The starting design is a 65-residue helical minibinder, and its target is a WhiB family transcriptional regulator from Streptomyces. All structures and binding effects here are computed, and none has been measured.

Target sequence: MTSPRPCTAEPELWFSTLKADVAKAVKICQACPLQAECAQTAVEQNIRWGTWGGLTEKQRQPRRKPSLPKPAECGTQLAFWRHRSKGETCQTCEAWHAAEVEADRRRRLDAEHAKGGGTKTGYDLHLRLKEQPCSACREVNRLACENARKRRVAARSLA

Starting binder: MLSRFGQRQVRRLMRSLSPAEQRAVRRVVRAFERDVLREGEAAAPELEVDLLMTLSLFYRVHVAQ

Predicted complex (target, then binder):
């Protein structure tokens, strides 16, 4: 994982409408190795807000049209969000989303295991993936349950 | 303000981000609700999707869960 970029940690300049803030964001983008890619993304995706790769909202404004864009193909993030925001259910987009959720849970579980032991987060991810938790994650859960039981026994004092 | 679906998608987007970036995303969303939406107005579906795509691409994150 690389260090956070200035724009992602402190995004206010990039989303500001004040000329001074925009100028500062543009200057920072000029030193960014991702400058061209970010600018191209904003144009291609018809992004209406913010400064991207040094390309300001105003500079992108002539390319923005009110007409409907070509439909996003089903099985993509955009199509899924469009369907759900309208209260629609598309089988292809729902299947795509379910697969994305599973893949993300797997990546996160791998990151938990990289910490060198069981974690409560790892235990929960195993269950959401519908698999038996690994021994390290089971031990963390066992200790948490045992501690909760001991507290209940201690609380049942003085009867 | 964002719909319950939109709020859930922002939370999912934030899962892969650092705590500092999560706070930054929340600031962007609050600014969007304050400056782009009128008080008490629900976000139109197309504006909400535009915000979600903007955040997803700006932070280079894959939305999940």
């Amino acid at each position: 994982m690389t260090s956070p970029r200035p724009c992602t940690a402190e995004p206010e300049l990039w989303f500001s409408t004040l000329k001074a803030d925009v100028a500062k964001a543009v200057k920072i983008c000029q030193a960014c190795p991702l400058q061209a890619e970010c600018a191209q993304t904003a144009v291609e995706q018809n992004i209406r807000w913010g400064t991207w790769g040094g390309l300001t909202e105003k500079q992108r404004q002539p390319r923005r049209k009110p007409s409907l864009p070509k439909p996003a193909e089903c099985g993509t993030q955009l199509a899924f969000w469009r369907h759900r925001s309208k209260g629609e259910t598309c089988q292809t987009c729902e299947a795509w989303h379910a697969a994305e959720v599973e893949a993300d849970r797997r990546r996160r579980l791998d990151a938990e295991h990289a910490k060198g032991g069981g974690t409560k987060t790892g235990y929960d991810l195993h269950l959401r993936l519908k698999e038996q938790p690994c021994s390290a994650c089971r031990e963390v859960n066992r200790l948490a349950c045992e501690n909760a039981r001991k507290r209940r026994v201690a609380a049942r004092s003085l009867a | 303000m964002l719909s319950r679906f939109g709020q859930r998608q922002v939370r999912r987007l934030m899962r892969s981000l650092s705590p500092a970036e999560q706070r930054a995303v929340r600031r962007v969303v609050r600014a969007f609700e304050r400056d782009v939406l009128r008080e008490g107005e629900a976000a139109a579906p197309e504006l909400e999707v535009d915000l979600l795509m903007t955040l997803s691409l700006f932070y280079r994150v894959h939305v999940a869960q």

The binder's first helix rests Phe5 on target Phe80, Trp81 and Arg84. Its second runs past target Pro11, Glu12, Phe15 and Trp49. Its third sets Met53 against target Leu78 and Trp81, and Leu57 among target Thr41, Gln45, Ile47 and Trp52. Every mutation is in the binder, and each mutant is compared with the parent sequence, the best design so far.

## F5L, E21D, R27H

Say we engineer in F5L, E21D and R27H: is the prediction a gain, a loss or no real change in binding? A large loss, with no reliable pose. The parent's Phe5 packs on target Trp81, Glu21 hydrogen-bonds to target Thr8, and Arg27 pairs with target Glu12. Smaller replacements may fall short, but their effects cannot be separated.

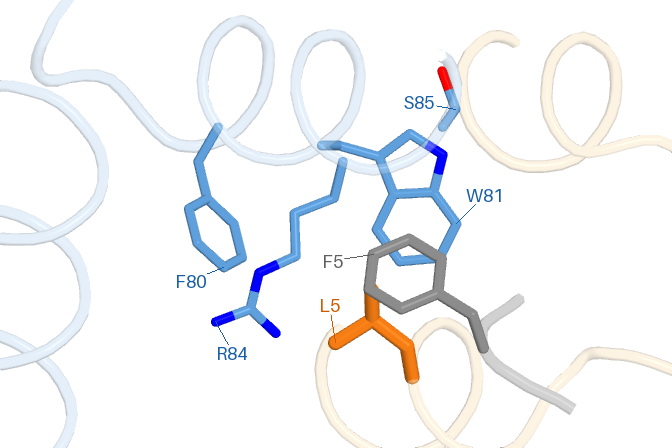
F5L beside target Phe80, Trp81 and Arg84, with the old side chain gray, the new one orange and target residues blue. Dashes in these pictures mark polar contacts in a single prediction; the text follows the consensus of the predictions, so the two can differ.

## A24S, P45N, L51M

Will the target be bound less tightly after A24S, P45N and L51M? Yes, far less tightly, by prediction. Ser24 takes up a hydrogen bond to the target's Ala9 backbone while Arg27 loses one. Asn45 only grazes target Ser85, where proline packs. Met51 settles on target Trp49, but binder Leu47 and Asp50 leave it.

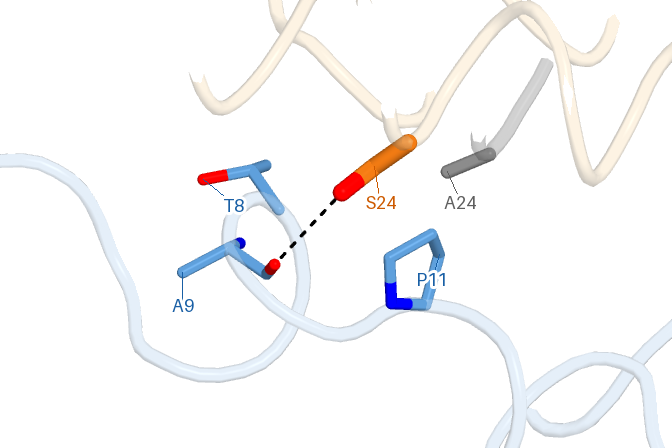
A24S with target Thr8, Ala9 and Pro11.

## L51P

After L51P, does predicted binding go down? Yes, sharply, and no dependable pose emerges. Leu51 hardly meets target Trp49, so the likelier cause is proline disrupting the binder's third helix.

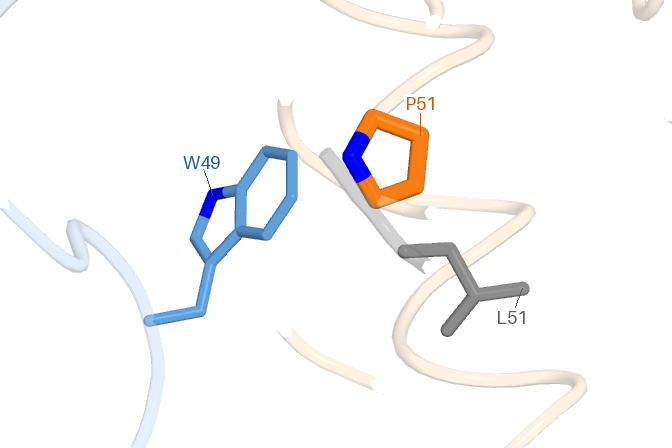
L51P near target Trp49.

## T54S

What's the verdict on T54S? Unfavourable, with weaker predicted binding. Thr54 packs on target Phe15, whereas serine, a methyl group smaller, only brushes it and target Ile47, Trp49 and Trp52. This hydrophobic patch probably needs the extra bulk.

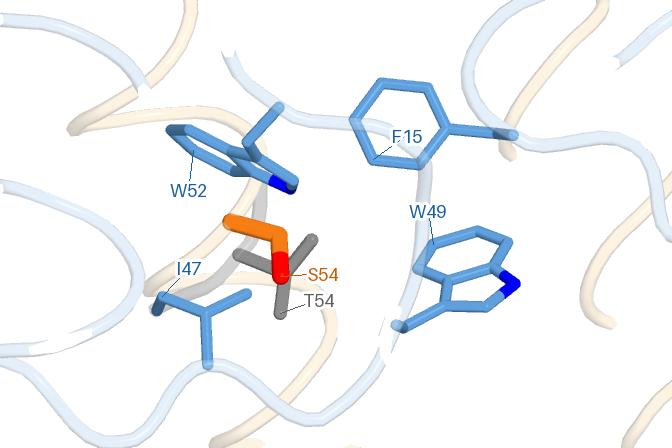
T54S among target Phe15, Ile47, Trp49 and Trp52.

## A24N, R27S, M53I

Suppose we introduce A24N, R27S and M53I: gain, loss or no real change? A large predicted loss. Ser27 trades arginine's salt bridge with target Glu12 for a hydrogen bond. Asn24 bonds to the backbone of target Thr8, which binder Glu21 releases. Ile53 keeps methionine's partners, target Leu78 and Trp81. No single mutation can be blamed.

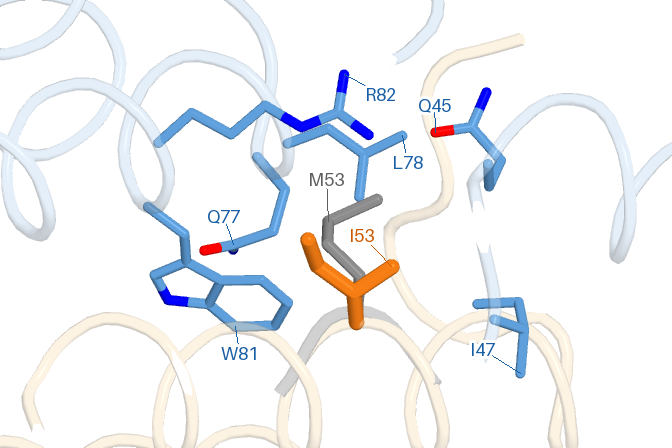
M53I beside target Leu78 and Trp81.

## R12S, E48T, T54S

Will R12S, E48T and T54S loosen the binder's hold? Yes, it is predicted to loosen. Positions 12 and 48 have little target contact before or after. Ser54 loses its packing on target Phe15, and the pose shifts. T54S is unfavourable alone, so it may suffice as an explanation.

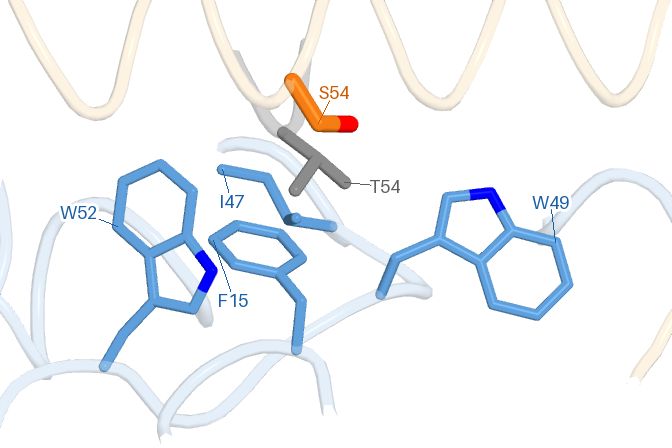
T54S with target Phe15, Ile47, Trp49 and Trp52.

## L57M

Does computed binding go down after L57M? No, it goes up, and this mutant becomes the parent sequence. Methionine keeps target Thr41, Ile47 and Trp52 and exchanges Gln45 for Ala42. The binder shifts, with Gln9 leaving target Trp81 and Arg23 pairing with target Glu12. Binder Arg15 also moves away from target Arg108, a like charge. The flexible side chain may permit a better overall seating.

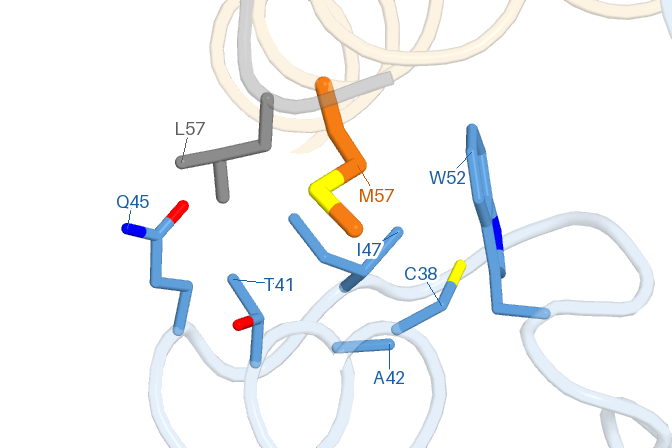
L57M among target Thr41, Ala42, Gln45, Ile47 and Trp52.

## F5L, R23P, R27G

What's the verdict on F5L, R23P and R27G? Very unfavourable in the prediction, with no trustworthy pose. Together they remove Phe5's ring and both arginines that engage target Glu12. Proline and glycine could also destabilise the second helix.

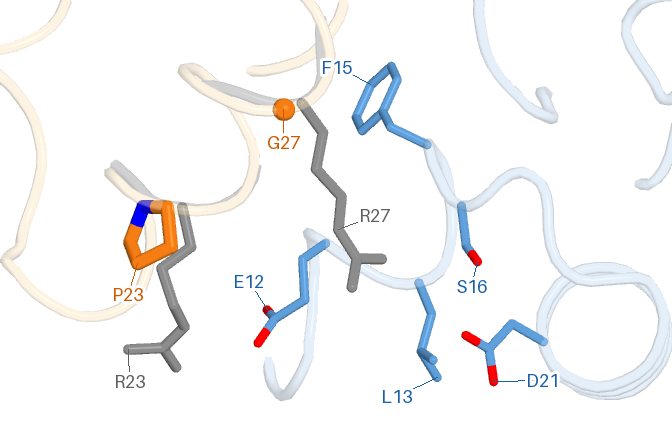
R23P and R27G, laid onto the parent's pose, near target Glu12, Phe15 and Ser16.

## L37E, E46L, E48Q

Say we make L37E, E46L and E48Q: does binding gain, lose or hold? It gains in the prediction, and all three carry forward into the parent sequence. Position 37 has no lasting target contact either way. Leu46 packs on target Arg82 without glutamate's salt bridge, and Gln48 keeps the hydrogen bond to target Ser85. These contacts do not explain the gain.

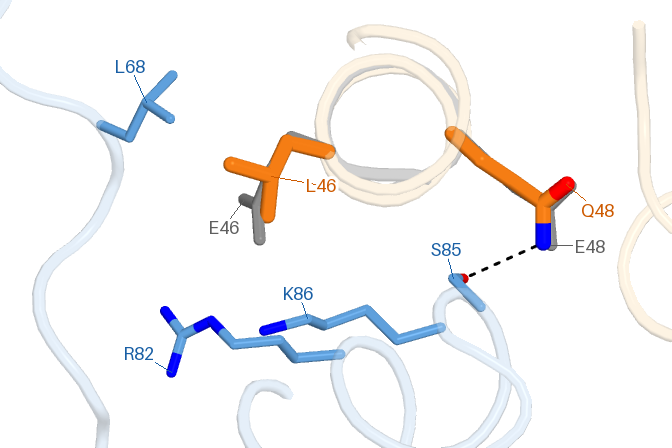
E46L and E48Q beside target Arg82, Ser85 and Lys86.

## A31Q

Will the target be held less tightly after A31Q? No, about equally tightly, by prediction, so the parent stays. Glutamine keeps alanine's contact with target Trp49 and hydrogen-bonds to the target's Phe15 backbone, perhaps merely replacing a bond to water.

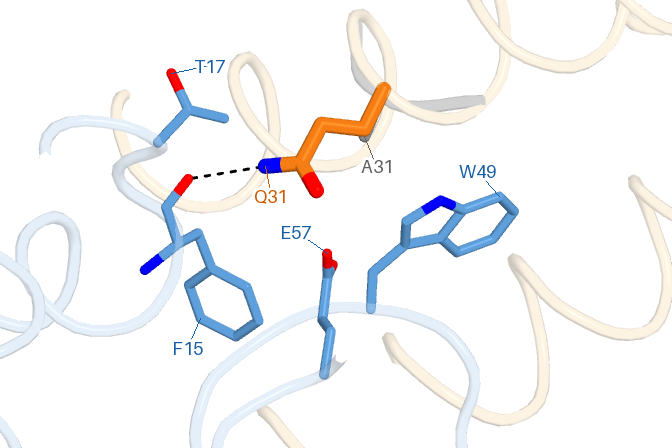
A31Q near target Phe15 and Trp49.

## M57L

After M57L, does predicted binding fall? No, it stays level, and Met57 is retained. Leucine now touches the same target residues as methionine: Thr41, Ala42, Ile47 and Trp52. The earlier gain may therefore owe more to the shifted pose than to methionine's own contacts.

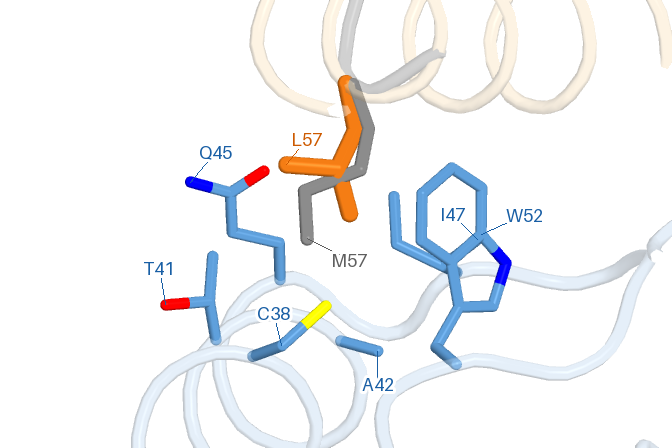
M57L among target Thr41, Ala42, Ile47 and Trp52.

## D35T

What's the verdict on D35T? Neutral, with predicted binding about unchanged, so it is not adopted. Threonine gives up the salt bridge to target Arg48 but preserves the hydrogen bond and packing with target Trp49, which may matter more.

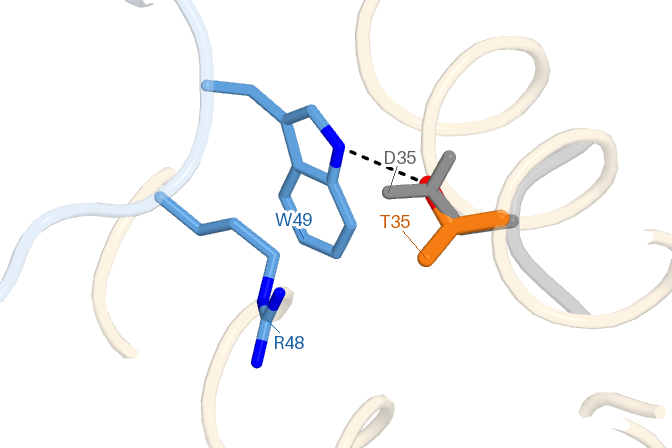
D35T beside target Arg48 and Trp49.

## E39N

If we engineer in E39N, is that a gain, a loss or neither? Neither, as computed, and the parent stands. Glu39 forms a salt bridge with target Arg48, which asparagine scarcely reaches. Binder Asp35 and Asp50 also pair with that arginine, probably making Glu39 dispensable.

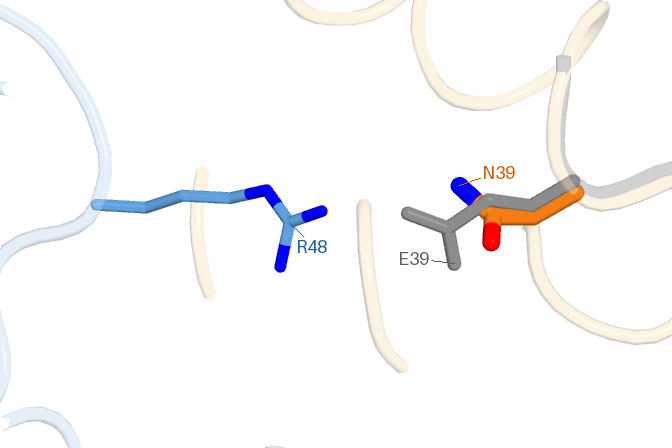
E39N near target Arg48.

## A24D

Will A24D weaken the hold on the target? Yes, the prediction is far weaker and yields no credible pose. Ala24 fits against target Pro11, Glu12 and Phe15. Aspartate probably crowds this spot while placing a negative charge beside the glutamate.

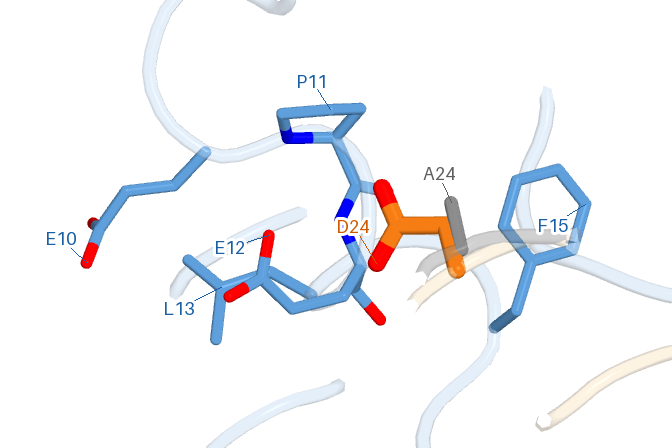
A24D, laid onto the parent's pose, beside target Pro11, Glu12 and Phe15.

## L52Q

Does modelled binding drop after L52Q? No, it stays level, and the parent is kept. Glutamine lies against target Trp81 as leucine does, suggesting that this contact tolerates a polar side chain.

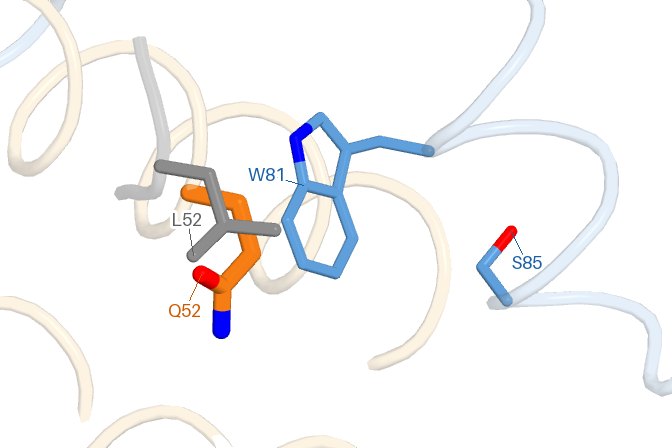
L52Q beside target Trp81 and Ser85.

## A20K

How does A20K fare? It is predicted to be neutral and is left behind. Lysine keeps alanine's contact with target Pro11 and adds a hydrogen bond to the target's Ala9 backbone, apparently worth little.

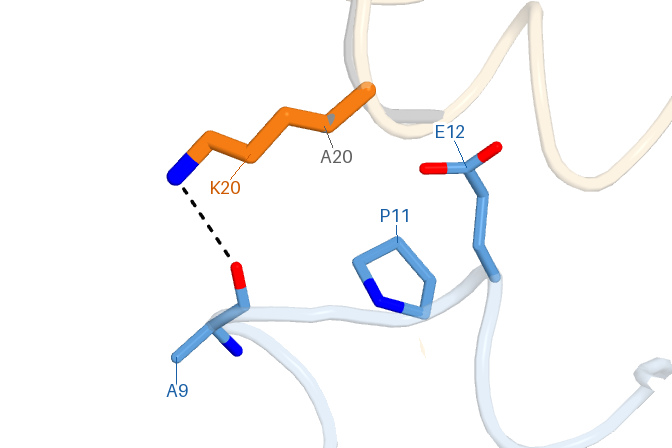
A20K near target Ala9, Pro11 and Glu12.

## V28N

Say we put in V28N: gain, loss or no real change? No real predicted change, so Val28 stays. Asparagine still packs on target Phe15, and its broadly similar size may be enough.

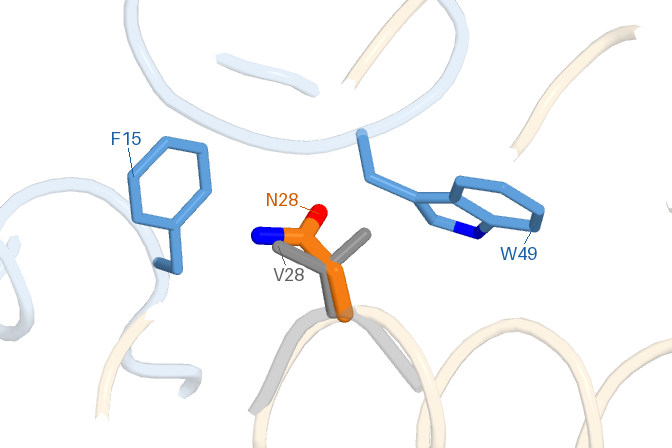
V28N beside target Phe15 and Trp49.

## A24L, V28L, T54V

Will the target be bound less tightly after A24L, V28L and T54V? Yes, much less tightly, in the model. Leu28 adds target Trp49 to its Phe15 contact, and Val54 keeps threonine's partners, target Ile47 and Trp49. But Leu24 and binder Arg27 lose contact with target Glu12. The bulkier leucines may prop the second helix away, though neither is tested alone.

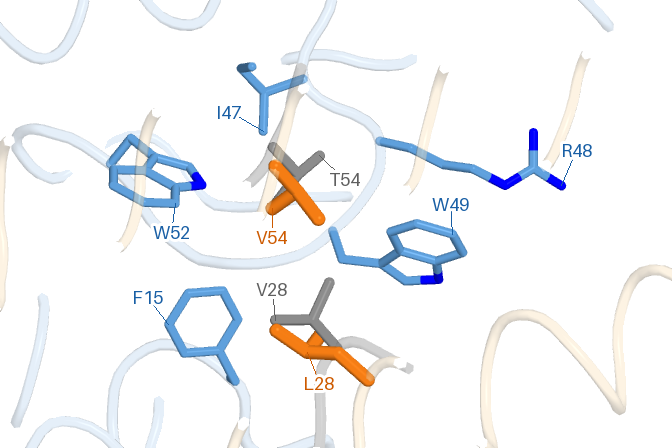
T54V and V28L among target Phe15, Ile47 and Trp49.

## R27Q, L52V, T54V

After R27Q, L52V and T54V, does predicted binding go down? Yes, it does. Gln27 lacks arginine's hydrogen bond to the target's Glu12 backbone and its contact with target Ser16. Val52 still meets target Trp81, and Val54 still meets target Ile47 and Trp49. Losing arginine is a plausible but unisolated cause.

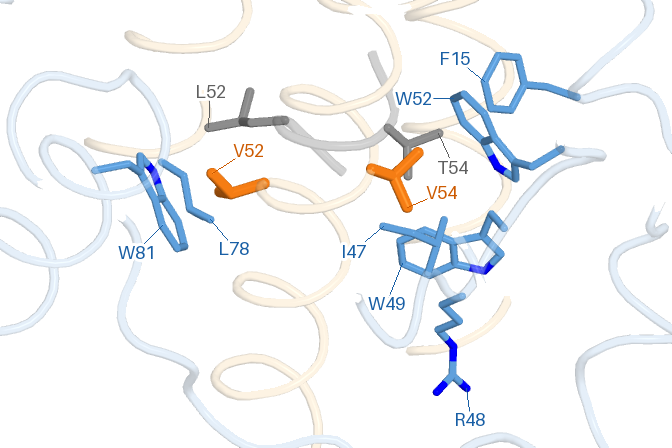
T54V and L52V near target Ile47, Trp49 and Trp81.

## The resulting design

The best design carries L37E, E46L, E48Q and L57M. It is predicted to bind far better than the start, with a confidently modelled interface.

Final binder: MLSRFGQRQVRRLMRSLSPAEQRAVRRVVRAFERDVEREGEAAAPLLQVDLLMTLSMFYRVHVAQ

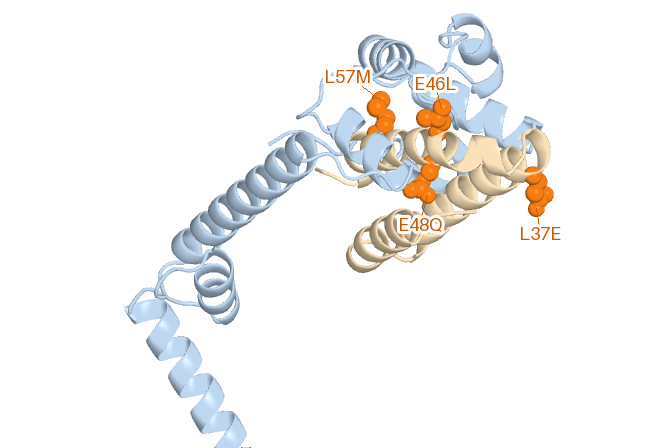
The whole final complex, with the target pale blue, the binder pale orange and side chains that differ from the start as orange spheres.

## What this target wants

The predictions favour hydrophobic packing from the binder's third helix: methionine or leucine at 57 against target Ile47 and Trp52, with Met53 on target Trp81 and Phe58 on target Pro11 and Phe15. At 54, threonine beats serine, while valine appears only in weaker combinations. Leu46 and Gln48, facing target Arg82 and Ser85, are favoured as a set with Glu37.

On the second helix, the predictions favour a small alanine at 24, with Arg23 and Arg27 beside target Glu12. Phe5 on the first helix covers target Phe80 and Trp81. Every mutant altering 5, 23 or 27 fares worse, though always alongside other mutations.

Binder positions 20, 28, 31, 35, 39 and 52 each tolerate the polar replacement tried alone, and added hydrogen bonds at 20 and 31 bring no predicted benefit. The predictions argue against proline within the helices, aspartate at 24 and, more tentatively, any extra bulk at that position.